The target is Golgin candidate 2-like, from Gossypium.

Target sequence: MEMMDAVELEKQKHNNTRMEALQRLAKLETTNADLARSLATAQKRLEVEINRVADLRRQIELEEAAHEELKRRIASNHQSGTNLNQLAASKGIEFGCEILEAEYSLVADKIGQLQDKASFLSYSLSFCPL

Starting minibinder: MSAIEELEEFFEEEFKKEIRWVDKFAKNSGPSSGSLARRLYKTLRNVYKNYKELIKILKKIEKL

Every structure and every effect on binding described here is a computed prediction rather than a measurement.

## Round 1: Ile57

The binder's Ile57, on its second helix, rests against the target's Ala42, Gln43 and Leu46. What happens with valine in place of Ile57?

Predicted affinity is higher, and this design becomes the current lead. Valine keeps the same partners, while binder Leu36 reaches target Arg18 and binder Ile61 reaches target Leu114. The smaller side chain may let the helix settle more snugly.

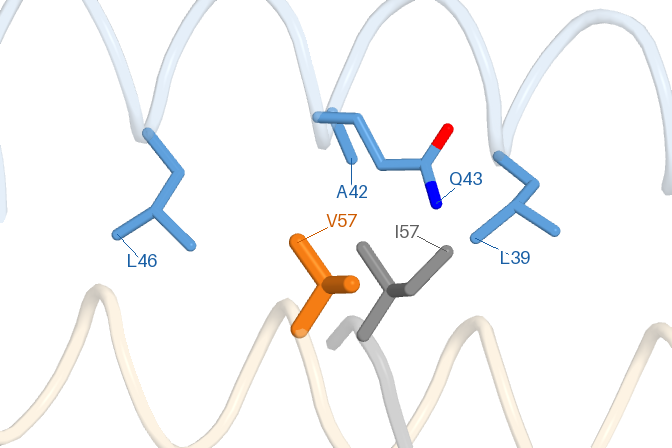
Valine (orange) in place of Ile57 (gray), with target Leu39, Ala42, Gln43 and Leu46 in blue. The close-ups each come from a single predicted structure, whose polar contacts are dashed; the text counts only contacts that most of the models share.

## Round 2: Leu7, Glu14, Leu64

On the binder's first helix, Leu7 touches target Ser122 and Glu14 touches target Leu130; its terminal Leu64 meets target Leu46, Ile50 and Ile111. What about alanines in place of Leu7 and Glu14, with glutamine in place of Leu64?

The design scores far below the current lead. None of the new residues holds a steady contact, so lost packing is the likely cost, though no single substitution can be blamed.

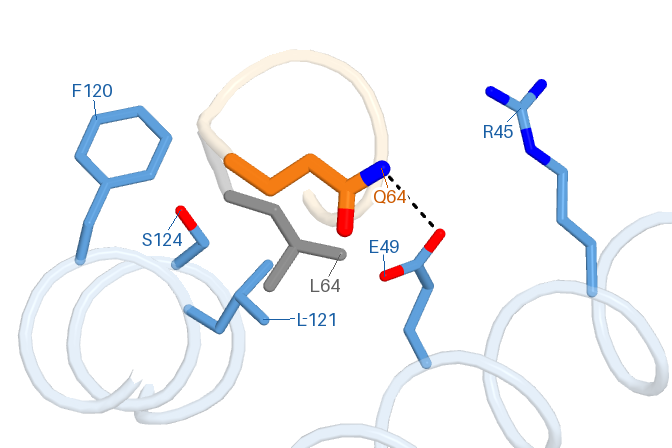
Glutamine in place of Leu64, with the old binder overlaid on the new pose, near target Arg45, Glu49 and Phe120.

## Round 3: Tyr51

Tyr51, on the binder's second helix, only grazes target Leu35. Does phenylalanine in place of Tyr51 matter?

Predicted affinity is essentially unchanged, and the current lead stays. The ring now sits against target Leu35, but neither that contact nor the missing hydroxyl seems to count for much.

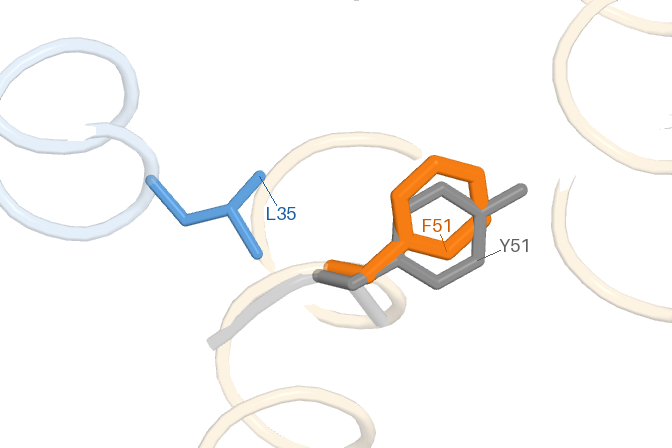
Phenylalanine in place of Tyr51, beside target Leu35.

## Round 4: Phe15, Leu44, Glu62

The binder's Phe15 brushes target Leu130, its Leu44 touches target Leu28, and its Glu62 touches target Gln115. What follows from histidine in place of Phe15, isoleucine in place of Leu44 and arginine in place of Glu62?

Together they are expected to hurt. Ile44 keeps its partner, but His15 and Arg62 have no lasting contact, and binder Val47 loses a backbone hydrogen bond to target Asn32. Any of these losses could contribute.

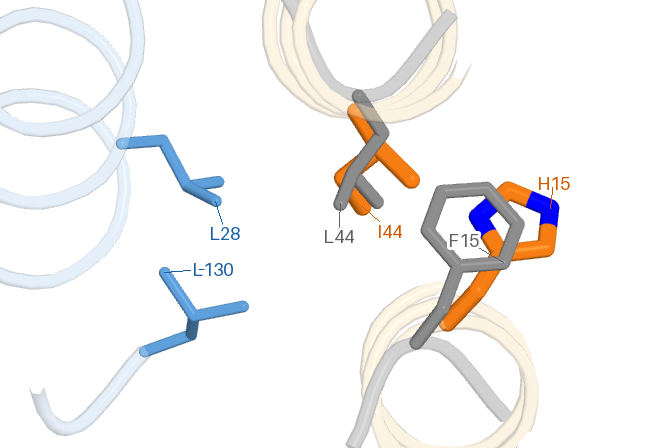
Isoleucine in place of Leu44 and histidine in place of Phe15, with target Leu28 and Leu130.

## Round 5: Ala3, Phe15, Ser33

Binder Ala3, Phe15 and Ser33 lightly touch target Ser119, Leu130 and Arg18, respectively. How does the design fare with proline in place of Ala3, leucine in place of Phe15 and threonine in place of Ser33?

It is predicted to bind worse. The binder docks differently, with Thr33 hydrogen bonding to target Glu64, far from the original site. Local contacts do not explain the move.

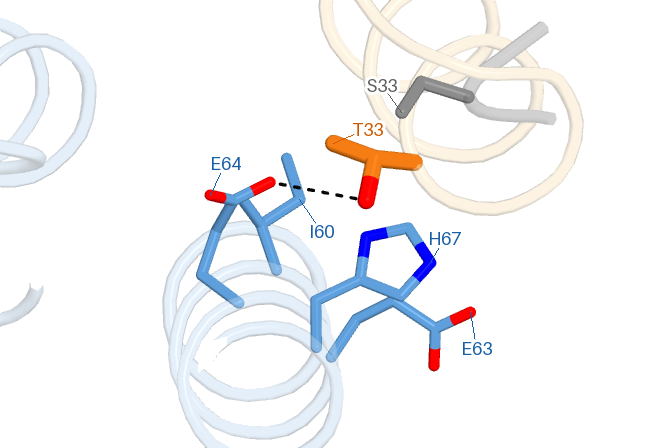
Threonine in place of Ser33, with the old binder overlaid on the new pose, near target Glu63, Glu64 and His67.

## Round 6: Glu14, Leu36, Lys60

Binder Glu14 lies against target Leu130, Leu36 against target Arg18, Ala21 and Leu22, and Lys60 against target Leu46. What do glycine in place of Glu14, methionine in place of Leu36 and alanine in place of Lys60 do?

They are predicted to destabilize the complex. The pose shifts, Met36 misses target Arg18, and the first helix loses contacts at position 14 and elsewhere, although Ala60 keeps its partner. Flexible glycine may loosen that helix.

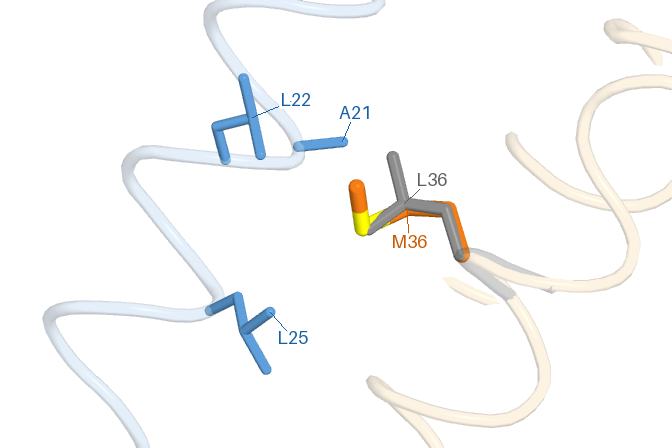
Methionine in place of Leu36, with the old binder overlaid on the new pose, beside target Ala21, Leu22 and Leu25.

## Round 7: Phe11, Phe15, Leu40

Binder Phe11 leans on target Leu130, which Phe15 skims, and binder Leu40 meets target Leu25. What comes of glutamate in place of Phe11, tyrosine in place of Phe15 and valine in place of Leu40?

Predicted affinity is much lower. The binder cannot be placed reliably, so there are no new contacts to interpret. Putting a charge beside a leucine while trimming another hydrophobic side chain is a plausible cause.

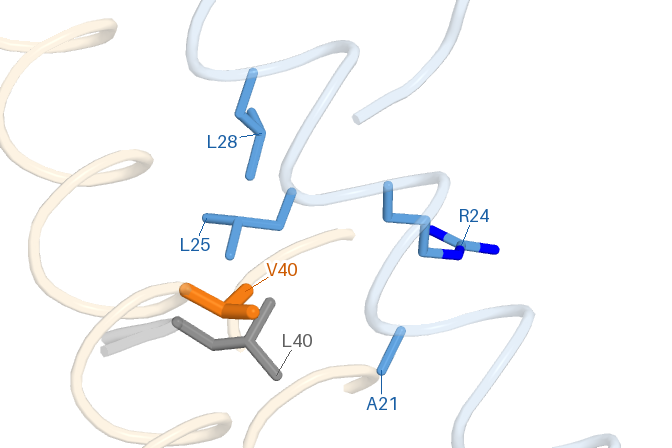
Valine in place of Leu40, with target Ala21, Arg24, Leu25 and Leu28.

## Round 8: Val47

Midway along the second helix, binder Val47 touches target Asn32 and makes a backbone hydrogen bond to it. What does leucine in place of Val47 bring?

This substitution scores below the current lead. Leucine reaches target Thr31, Asn32 and Leu35, but the hydrogen bond is gone. Extra bulk may disturb a close fit, so wider contact need not mean better contact.

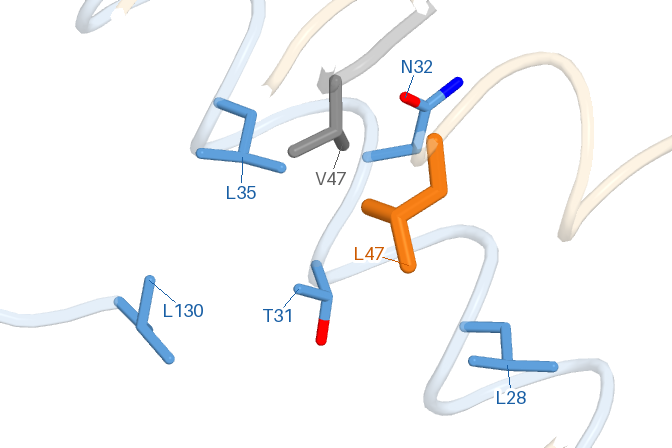
Leucine in place of Val47, among target Leu28, Thr31, Asn32 and Leu35.

## Round 9: Leu64

The binder's last residue, Leu64, nestles against target Leu46, Ile50 and Ile111. What is the effect of alanine in place of Leu64, alone?

The design is predicted to bind far worse. Alanine holds no steady contact, and distant packing on target Arg18 and Leu130 is reduced. A large hydrophobic side chain probably anchors this end, which also fits the glutamine in round 2.

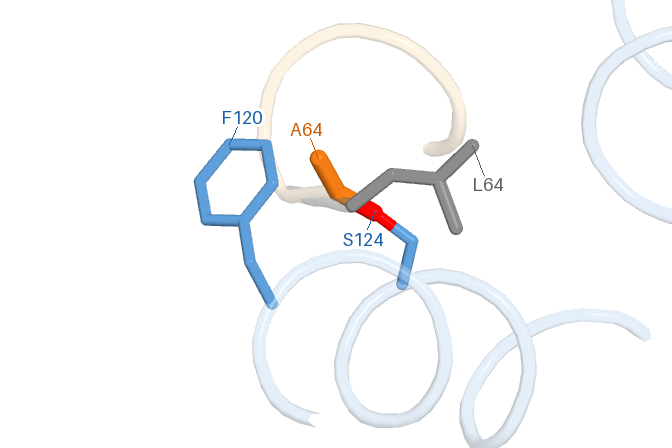
Alanine in place of Leu64, with the old binder overlaid on the new pose, near target Phe120 and Ser124.

## Round 10: Glu18, Leu36, Leu40

Binder Glu18 forms a salt bridge with target Arg24 and touches target Leu28 and Leu130. Binder Leu36 and Leu40 together cover target Arg18, Ala21, Leu22 and Leu25. What about serine in place of Glu18, tyrosine in place of Leu36 and arginine in place of Leu40?

The combination is expected to hurt badly. No trustworthy arrangement of the complex emerges. Removing a charge pair while pushing bulky, more polar groups toward a largely hydrophobic patch may be responsible.

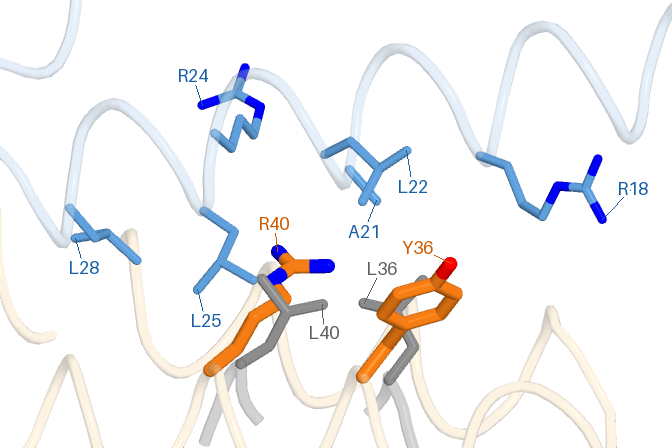
Arginine in place of Leu40 and tyrosine in place of Leu36, with target Arg18, Ala21, Arg24 and Leu25.

## Round 11: Glu18, Thr43, Leu54

Binder Glu18 pairs with target Arg24, Thr43 touches target Leu25, Leu28 and Glu29, and Leu54 touches target Ser38 and Leu39. Where do alanine in place of Glu18, valine in place of Thr43 and histidine in place of Leu54 leave the design?

It scores far below the current lead. The pose shifts, yet Val43 and His54 keep their partners, and histidine adds a hydrogen bond to target Ser38. The lost salt bridge is one suspect, and a polar ring against leucine another.

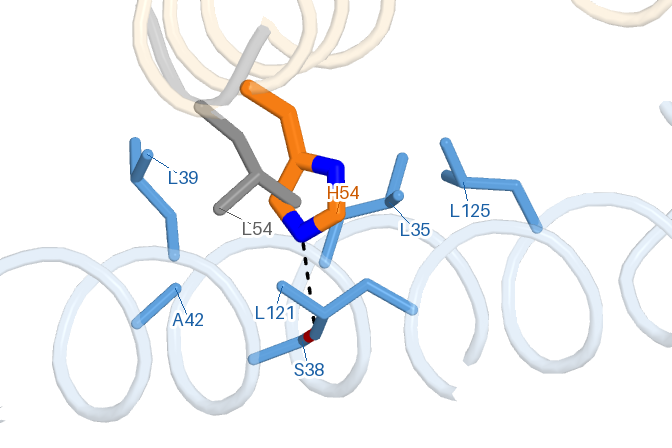
Histidine in place of Leu54, near target Leu35, Ser38 and Leu39.

## Round 12: Phe10, Leu40, Thr43

Binder Phe10 rests on target Leu125 and Ser126, Leu40 on target Leu25, and Thr43 on target Leu25, Leu28 and Glu29. What happens with histidine in place of Phe10, valine in place of Leu40 and tyrosine in place of Thr43?

Predicted affinity is far lower. His10 hydrogen bonds to the target backbone at Ser126 and Cys128 but leaves Leu125, Tyr43 retains its neighbors, and Val40 makes only glancing contact. Valine, also present in round 7, may be too short here.

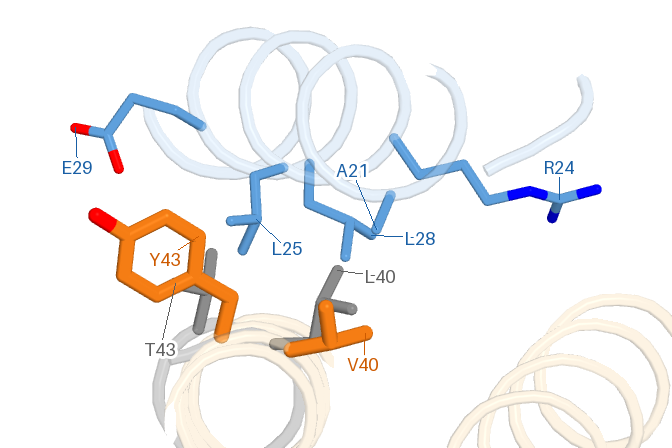
Tyrosine in place of Thr43 and valine in place of Leu40, with target Leu25, Leu28 and Glu29.

## Round 13: Phe15, Tyr51, Leu54

Binder Phe15 and Tyr51 graze target Leu130 and Leu35, respectively, while Leu54 sits on target Ser38 and Leu39. How about tyrosine in place of Phe15, methionine in place of Tyr51 and threonine in place of Leu54?

These substitutions are predicted to destabilize the complex. Tyr15 and Met51 make firmer contact, but Thr54 hardly reaches the target. Losing leucine's packing may outweigh those gains.

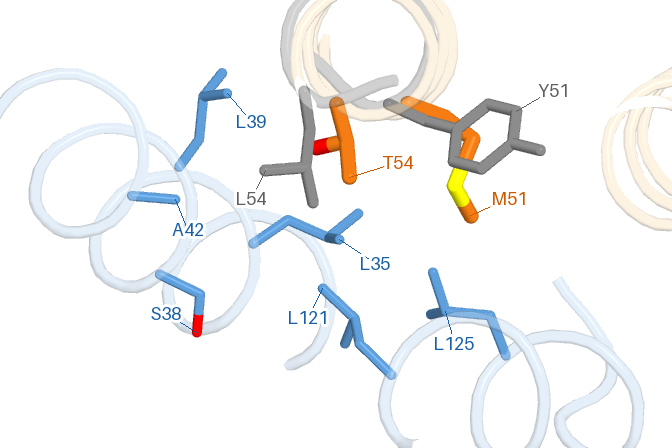
Threonine in place of Leu54 and methionine in place of Tyr51, with target Leu35, Ser38, Leu39 and Leu125.

## Round 14: Val47, Val57, Lys60

Binder Val47 meets target Asn32, Val57 meets target Ala42, Gln43 and Leu46, and Lys60 shares that leucine. What results from isoleucine in place of Val47, methionine in place of Val57 and leucine in place of Lys60?

The design is predicted to bind much worse. Ile47 adds target Leu28 and Thr31 but lacks the backbone hydrogen bond, Met57 keeps its partners, and Leu60 has no steady contact. Crowding at positions 47 and 57 would agree with rounds 8 and 1.

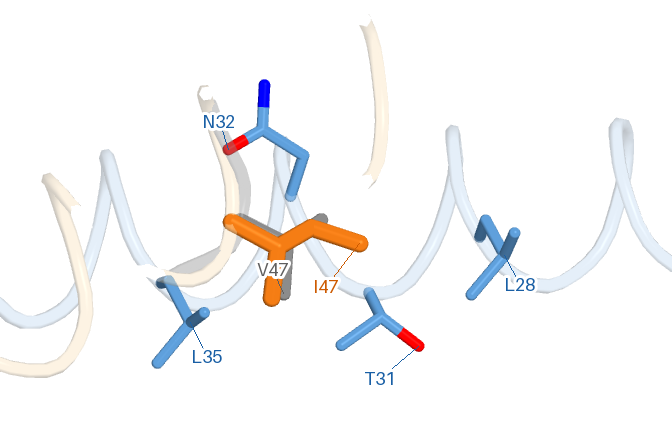
Isoleucine in place of Val47, with the old binder overlaid on the new pose, among target Leu28, Thr31 and Asn32.

## Round 15: Phe11

The ring of binder Phe11 lies against target Leu130. What does isoleucine in place of Phe11 do?

It is expected to hurt. Isoleucine has no stable contact, and the backbone hydrogen bond between binder Val47 and target Asn32 disappears. Hydrophobicity alone seems insufficient without the ring's reach.

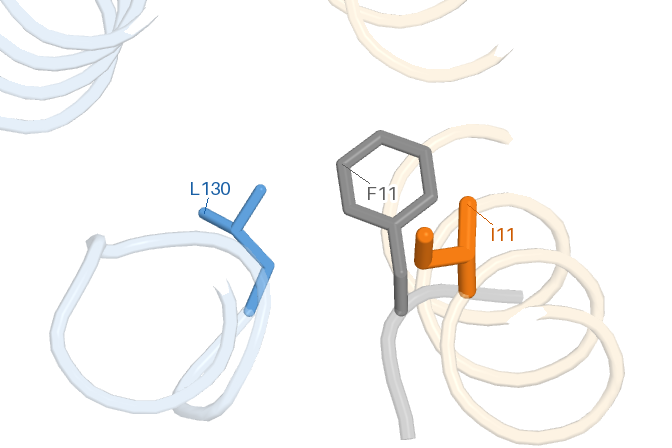
Isoleucine in place of Phe11, with target Leu130.

## Round 16: Ser33, Arg39, Ile61

Binder Ser33 brushes target Arg18, Arg39 touches target Leu25, and Ile61 touches target Leu46, Ile111 and Leu114. What comes of aspartate in place of Ser33, lysine in place of Arg39 and leucine in place of Ile61?

Predicted affinity is higher, making this the current lead. Asp33 forms a salt bridge with target Arg18 and a hydrogen bond to target His14. Lys39 keeps its partner, and Leu61 lies against target Arg45, Leu46 and Glu49. The new charge pair may help, but no substitution here is tested alone.

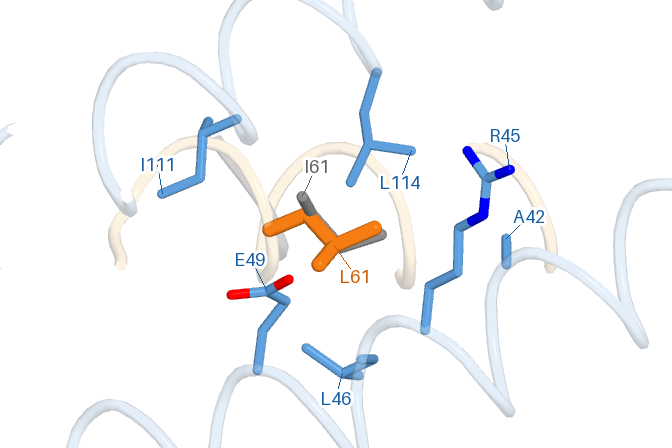
Leucine in place of Ile61, among target Arg45, Leu46, Glu49, Ile111 and Leu114.

## What does this target want?

The best design overall comes from round 16. It carries Asp33, Lys39, Val57 and Leu61, and is predicted to bind far better than the start.

Final sequence: MSAIEELEEFFEEEFKKEIRWVDKFAKNSGPSDGSLARKLYKTLRNVYKNYKELIKVLKKLEKL

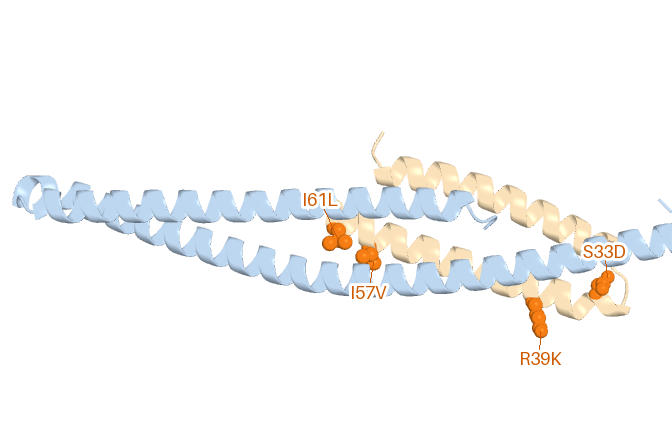
The whole final complex, with the target pale blue, the binder pale orange and the changed side chains as orange spheres.

The predictions favor a hydrophobic stripe on the binder's second helix, including Leu36, Leu40 and Leu54, laid along the target's leucine-rich helix. Single substitutions give the firmest guidance: a large hydrophobic anchor at Leu64, compact valines at 47 and 57, and phenylalanine at 11, although that ring has no clear target contact in the final complex.

Combined substitutions suggest acidic side chains at binder positions 18 and 33, facing target Arg24 and Arg18. Binder Trp21 and Phe25 cover the area around target Ala21 but are never varied.

The predictions disfavor shortening Leu64 or enlarging Val47 and, less certainly, short or polar side chains at binder positions 40 and 54.